Substitutions in a minibinder against an OspG kinase domain

The target is the Kinase OspG kinase domain-containing protein from an unclassified Symbiopectobacterium.

Target sequence: MDTITLMKPDFPEHKVDFNVGKLIGEGTNGEVFIDADDNAYLIKIYLENEGESVAEVAKHEAEVFRRYYGEDAAMHLVDEEGVSYVRMYKIPGETLSSLPPGSLPNNAEEKFVDMFERLNKLGIMHNDLHSENVLWDSRSQSFFPIDINNIKEKFFNSDINEKIAINNYDQRNWASVLQCIAQKKSAITS

Starting binder sequence: DDDEEEEEEEFEELLEELAEYFRYYFPGSSDRVVRLFVSMARDYGRGDPEFIEQYIGFFEYLKEAR

Computed backbone of the complex, before any changes:
Amino acid sequence: MDTITLMKPDFPEHKVDFNVGKLIGEGTNGEVFIDADDNAYLIKIYLENEGESVAEVAKHEAEVFRRYYGEDAAMHLVDEEGVSYVRMYKIPGETLSSLPPGSLPNNAEEKFVDMFERLNKLGIMHNDLHSENVLWDSRSQSFFPIDINNIKEKFFNSDINEKIAINNYDQRNWASVLQCIAQKKSAITS
Amino acid sequence: DDDEEEEEEEFEELLEELAEYFRYYFPGSSDRVVRLFVSMARDYGRGDPEFIEQYIGFFEYLKEAR
Repeated sequence: MDTITLMKPDFPEHKVDFNVGKLIGEGTNGEVFIDADDNAYLIKIYLENEGESVAEVAKHEAEVFRRYYGEDAAMHLVDEEGVSYVRMYKIPGETLSSLPPGSLPNNAEEKFVDMFERLNKLGIMHNDLHSENVLWDSRSQSFFPIDINNIKEKFFNSDINEKIAINNYDQRNWASVLQCIAQKKSAITS
Repeated sequence: DDDEEEEEEEFEELLEELAEYFRYYFPGSSDRVVRLFVSMARDYGRGDPEFIEQYIGFFEYLKEAR
């Protein structure tokens, strides 16, 4: 468990200490830890990535997370060395990929469409919706997206070859998710 | 003009073909799932038939690989 001192980029004089706990996973752009003092939250540290501003990536992920989960759901923070973090709600549920057979209802595809329609209404083009980035919460009977990206501006500003590459990746994720849902609806694995 | 109208008509026809390919590949899918998939293709394609042809080509590849 490590203590880190973080501040909002707009309020660098207001420093707050956080205790980071267990590593619980890896996201697209960094590592995710539980907030040791409040397990309702996660803290993601953003590692350097070629060709992209880490701070802009963190800021955008926090903004998109807040768009989906609410104004209080995420906060972009920095340390004194300029390393970016996002502190965010821990979303309930289990990854679609980890669900046991027979754990999904017969209408699970409609539940996935509900989630995807909400993303669309919010103007979010999440191009990385594979079965490890979608959670199922049995209590609410709902799917929830995690590791949310929004590539809408990038996609429409891309040339045709890049648009095709993005589309092909998205189609593979679609197929994988629908197949995974079908498998998890059945008590018999196929 | 005639070229724009013909291209728009081709785009809409290709979207209908895409829906048929989707139902073939995912035969248990509800109308709502199919409509969502097609609406995404429409939004992404922005009237360009070549873009929809890429979607169809992918399904034809998957069909042959099955």

Everything said here about structures and binding comes from computational prediction, not from measurement.

Could M40S boost the binder's hold on the target? No, it likely reduces binding. M40, in the binder's second helix, lies against the target's F116 and W174, whereas the serine variant cannot be placed on the target with confidence. Methionine's long, flexible, nonpolar side chain suits these aromatic rings, and serine is probably too short and polar to replace it. The starting binder remains the working design.

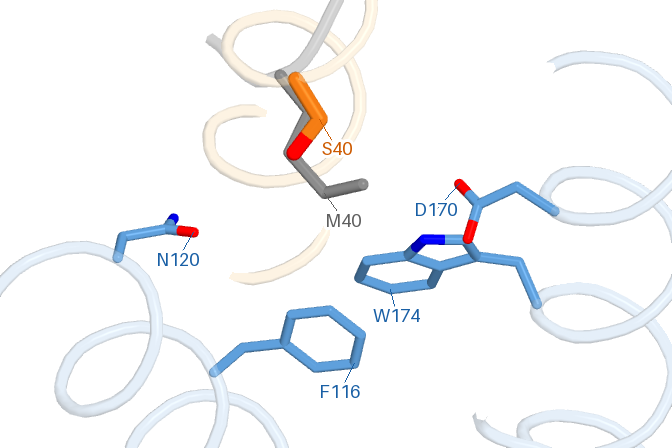
M40S beside the target's F116, N120, D170 and W174, with the old side chain in gray, the new one in orange and target residues in blue. Each close-up shows one of several predicted models, with close polar atoms joined by dashes; the text goes by what most predictions agree on, which may be fewer bonds.

How would binding shift if the binder took on F22Y, D43L and R46V? It would likely weaken. In the working design, F22 in the first helix rests on the target's L178, D43 in the second helix grazes its F156, and R46 in the following loop lies against that same ring. The variant has no reliable pose. A hydroxyl added beside leucine or the loss of arginine's reach could each be costly, but this round cannot separate the substitutions, and none is kept.

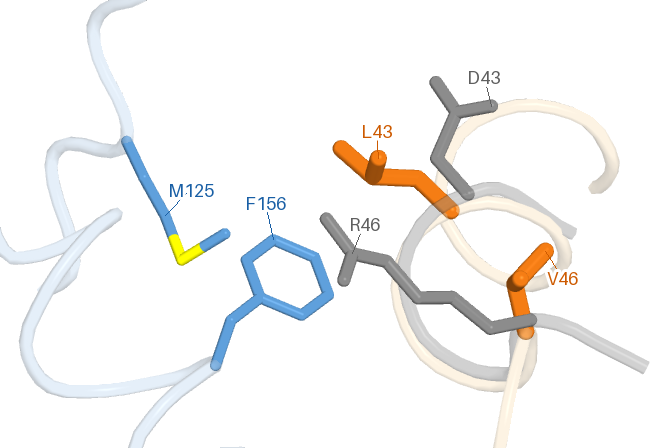
D43L and R46V near the target's M125 and F156, with the variant laid onto the earlier design's pose.

How does a variant with R32F, M40V and F58N fare against the working design? It is predicted to fare worse. R32, in the second helix, forms salt bridges with the target's E110, D114 and E117, which phenylalanine cannot do. Valine has less reach than M40 toward the target's F116 and W174, and asparagine removes the third-helix ring that meets its Q171. With no trustworthy pose for the variant, these are only candidate explanations. The working design stands.

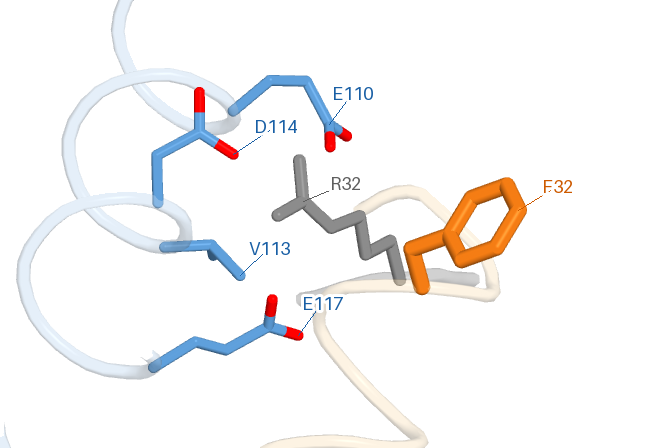
R32F near the target's E110, V113, D114 and E117, with the variant laid onto the earlier design's pose.

What is the verdict on F22D, Y55F and F58V together? Detrimental, by prediction. Aspartate puts a charge where F22 meets the target's nonpolar L178. In the third helix, phenylalanine removes the hydroxyl from Y55, a residue that hydrogen-bonds to the target's N167, and valine shrinks the side chain facing its Q171. The variant's placement is again uncertain, so no single substitution can be blamed, and the set is dropped.

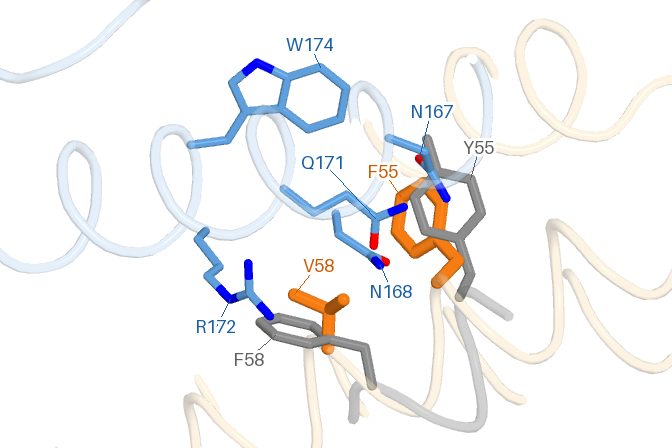
Y55F and F58V with the target's N167, N168, Q171, R172 and W174.

True or false: the Y55A variant would outperform the working design. True, it is predicted to do so by a wide margin. Y55 lies against the target's N167 and Q171 and hydrogen-bonds to N167, while A55 makes a backbone hydrogen bond with Q171. The binder's F37 now reaches the target's Q171, and its F58 reaches N168. A plausible reading is that the large ring holds the helices apart and alanine lets them settle together, which is worth more than the lost hydrogen bond. Y55A enters the working design.

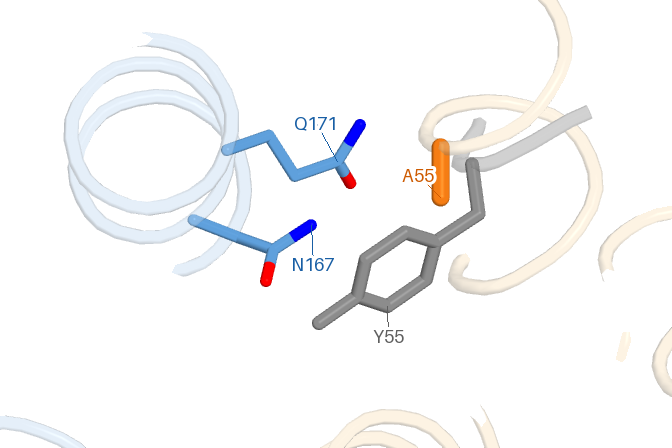
Y55A with the target's N167 and Q171.

Is a variant with S29L, L36F and F59W worse at binding than the working design? No, it is predicted to be better. In the loop before the second helix, S29 has no lasting contact, whereas leucine reaches the target's E109 and L178. At position 36, phenylalanine keeps leucine's contacts with the target's V113 and F116 and trades W174 for E117. F59, in the third helix, only brushes the target's Q171, but tryptophan, with its ring NH, hydrogen-bonds to it and also leans on A175.

Nearby contacts rearrange too: the binder's F26 gains the target's Q179, F37 moves from Q171 to F112, and F51 leaves F155. The larger side chains probably fill the interface more completely, though the credit belongs to the group. All three are carried forward.

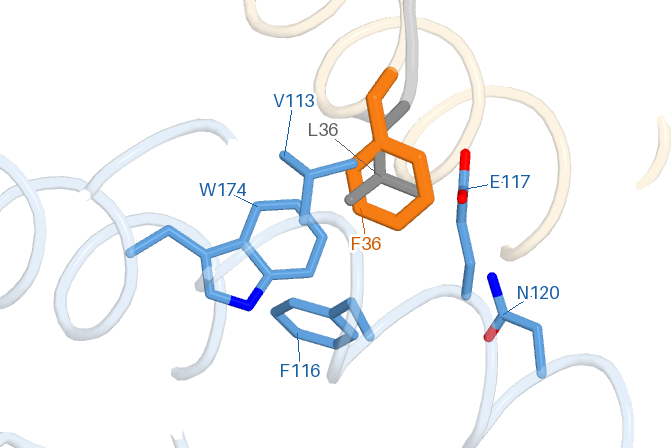
L36F with the target's V113, F116, E117, N120 and W174.

Could R32Q, F36H and M40F together strengthen binding? No, they likely reduce it greatly. Neutral Q32 loses arginine's salt bridges and merely skims the target's E110. H36 gains a hydrogen bond to the target's E117 but leaves F116, while F40 keeps methionine's partners and adds E117. The binder's S30 also loses its hydrogen bond to the target's E110. Removing the positive charge beside an acidic patch is a reasonable suspect, although it is not isolated here. The working design is unchanged.

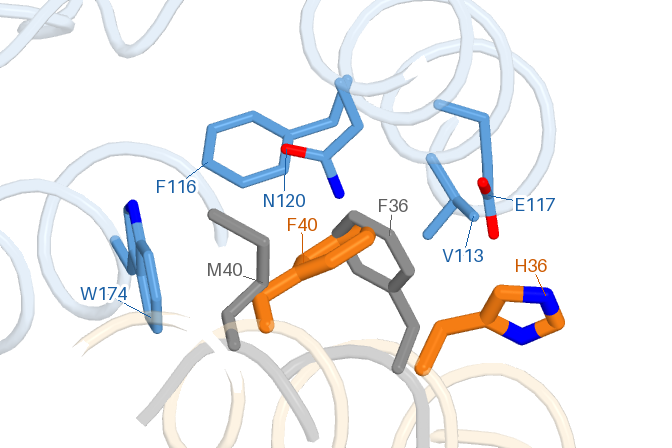
M40F and F36H with the target's V113, F116, E117, N120 and W174.

How would binding shift with L18M, L29F and D43N? It would likely weaken sharply. In the first helix, M18 brushes the target's Q171 just as leucine does. F29 keeps the target's E109 and L178 and adds A182, while N43 gives up a faint contact with its F156. These changes hardly explain so large a drop. Elsewhere, the binder's F26 leaves the target's A175, and Y44 and F51 lose hydrogen bonds to N127 and N167, respectively, which may signal a poorer overall fit. None of the substitutions is adopted.

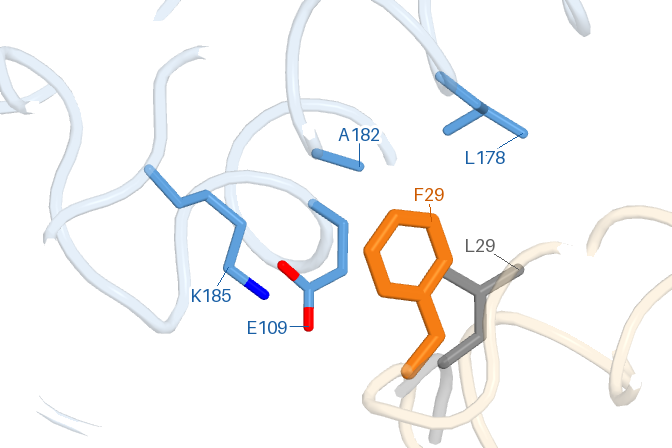
L29F with the target's E109, L178, A182 and K185.

How does the L62R variant compare with the working design? It is expected to fare about equally. L62, late in the third helix, makes no persistent contact, and arginine only just reaches the target's Q179. The position seems too peripheral for a new charge to matter, so leucine stays.

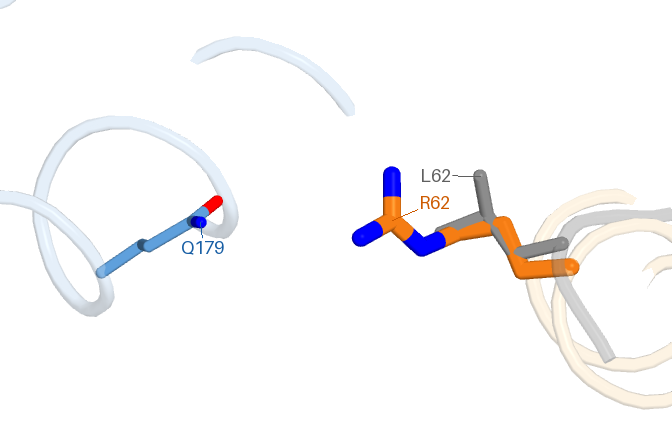
L62R with the target's Q179.

And the verdict on F51S? The prediction is that it is detrimental. F51, early in the third helix, nestles among the target's I160, K163, I164 and N167 and makes a backbone hydrogen bond with N167. Serine also hydrogen-bonds to N167 but gives up the packing, and farther away the binder's L29 loses the target's L178. A small polar group apparently cannot replace a ring that covers isoleucines and the hydrocarbon stem of a lysine. F51 is retained.

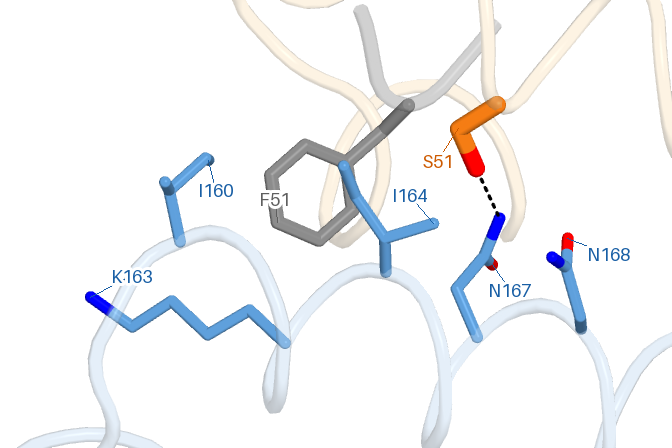
F51S with the target's I160, K163, I164, N167 and N168.

True or false: S30Y would bind the target better than the working design does. False, it is predicted to fall far short. S30, in the loop before the second helix, hydrogen-bonds to the target's E110, while tyrosine finds no stable partner and the whole binder shifts. Its F11 now meets the target's Q171 and R172, and L14 meets A175, but F26 loses A175, L178 and Q179. Tyrosine has a hydroxyl too, yet probably carries it too far from the backbone to do serine's job. S30 stays.

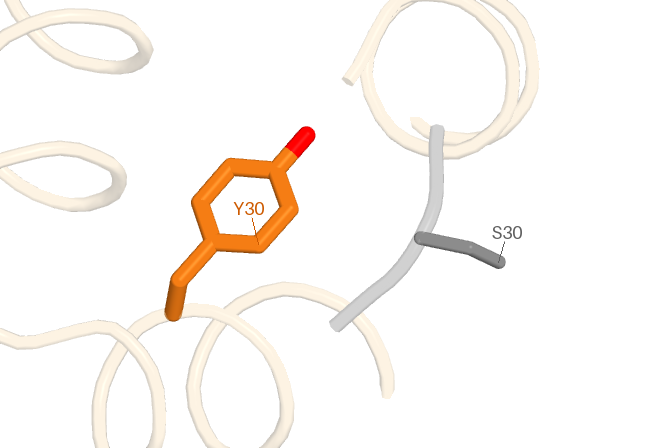
S30Y, with the old binder laid onto the new pose and no target residue close enough to be drawn.

Is the Q54N variant a worse binder than the working design? No, the two are comparable in the predictions. Q54, in the third helix, touches the target's I164 and hydrogen-bonds to its N168. The shorter asparagine keeps I164 but loses the hydrogen bond, which suggests that this bond contributes little. The working design keeps glutamine.

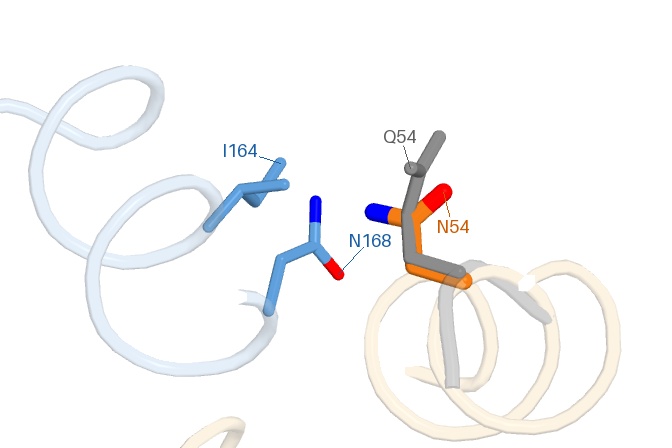
Q54N with the target's I164 and N168.

Could F22Q improve binding? No, it likely reduces it. The first-helix ring covers the target's L178, whereas glutamine makes no sustained contact. The binder's D43 gains a salt bridge with the target's K152 and L62 reaches A175, but F26 and F58 lose A175 and E50 loses I164. The target's leucine appears to need a nonpolar partner, consistent with the earlier variants carrying tyrosine or aspartate here, although those had other substitutions. F22 is kept.

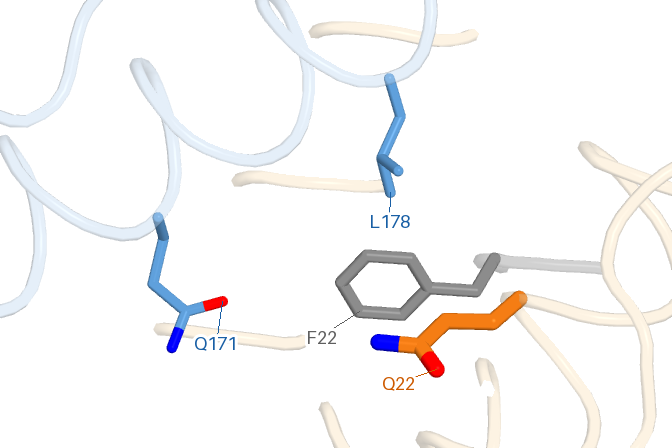
F22Q with the target's Q171 and L178.

How would binding respond to A41G? It would probably not shift. A41, in the second helix, lightly touches the target's N167, Q171 and W174, and glycine retains only the faint contact with Q171. The binder's Y44 and W59 lose their hydrogen bonds to the target's N127 and Q171, respectively, at no clear cost. Neither the methyl group nor those bonds seem essential, but with nothing gained, alanine remains.

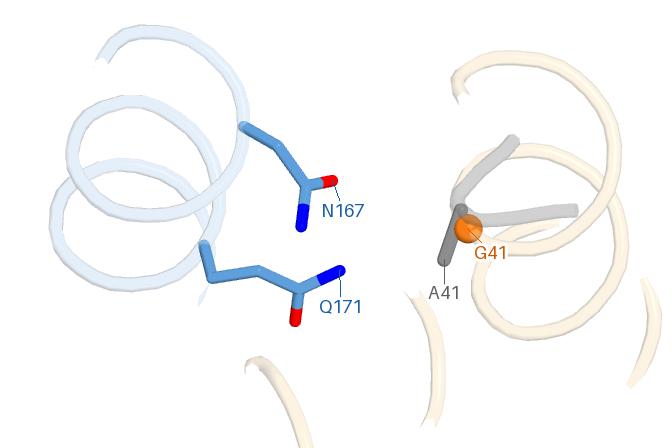
A41G with the target's N167 and Q171.

How does R32W fare against the working design? It is predicted to fare far worse. Tryptophan lies against the target's E110 and V113 but cannot make arginine's salt bridges with E110, D114 and E117. The binder's V33 also loses the target's E109, and F58 loses A175. This substitution stands alone, and it agrees with the variants carrying phenylalanine or glutamine here: the acidic patch seems to need a positive charge more than bulk. R32 stays.

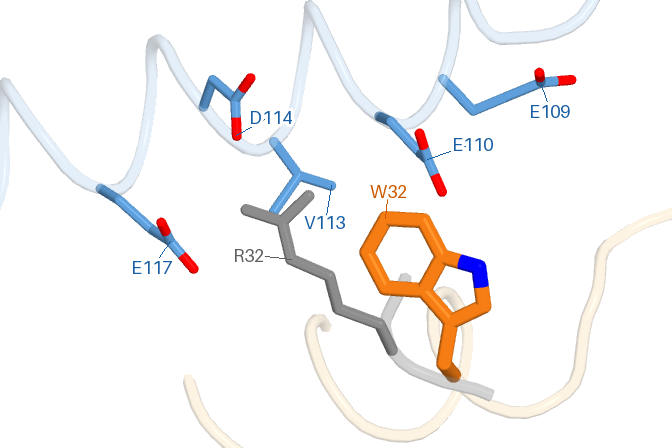
R32W with the target's E109, E110, V113, D114 and E117.

What is the verdict on F58V alone? Beneficial, according to the prediction. F58, in the third helix, contacts the target's Q171, R172 and A175. Valine keeps Q171 and R172 and exchanges A175 for N168, while the binder's Y44 loses its hydrogen bond to the target's N127. The contacts do not clearly explain the gain, though a compact side chain may sit more easily against this helix. The same substitution appeared in a poorer variant with F22D and Y55F, so its companions or the different background may have hidden its value. F58V joins the working design.

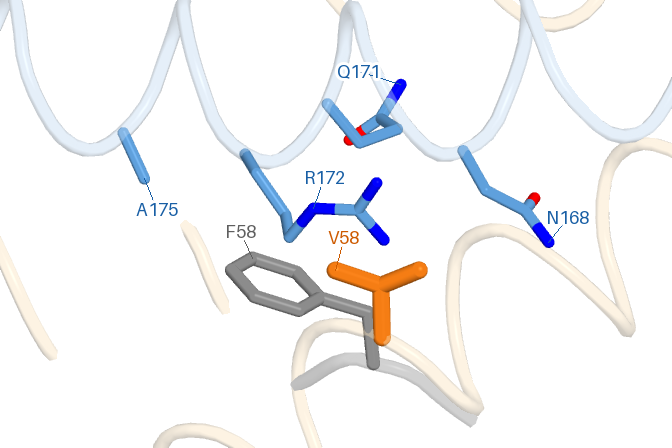
F58V with the target's N168, Q171, R172 and A175.

The best design overall thus carries S29L, L36F, Y55A, F58V and F59W. It is predicted to bind far better than the starting binder, with a confidently modelled interface.

Final binder sequence: DDDEEEEEEEFEELLEELAEYFRYYFPGLSDRVVRFFVSMARDYGRGDPEFIEQAIGVWEYLKEAR

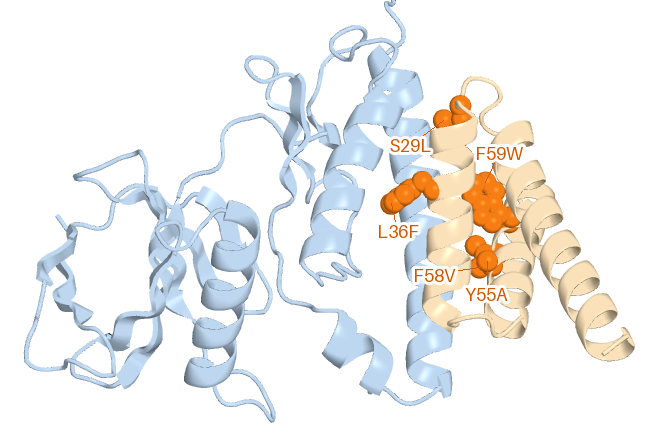
The whole final complex, with the target in pale blue, the binder in pale orange and the side chains that differ from the start as orange spheres.

What does this target want from a binder? The predictions favor a broad nonpolar face with well-placed polar groups at one end. The binder's F36, F37 and M40 cover the target's patch of F112, V113, F116 and W174, while F22, F26 and L29 gather around its L178. The binder's F51 supplies a ring for the target's I160 and I164, with Y44 beside M125 and F155. Against the target's acidic E110, D114 and E117, the favored arrangement is a positive arginine at binder position 32 and a small hydrogen-bonding serine at 30.

Along the target's helix around Q171, the predictions favor compact side chains at binder positions 55 and 58, with tryptophan at 59 supported only as part of a group. Positions 41, 54 and 62 tolerate the substitutions tried. The changes to avoid are removing the charge at 32, putting a bulky ring at 30 or 55, and replacing the nonpolar side chains at 22, 40 or 51 with polar ones.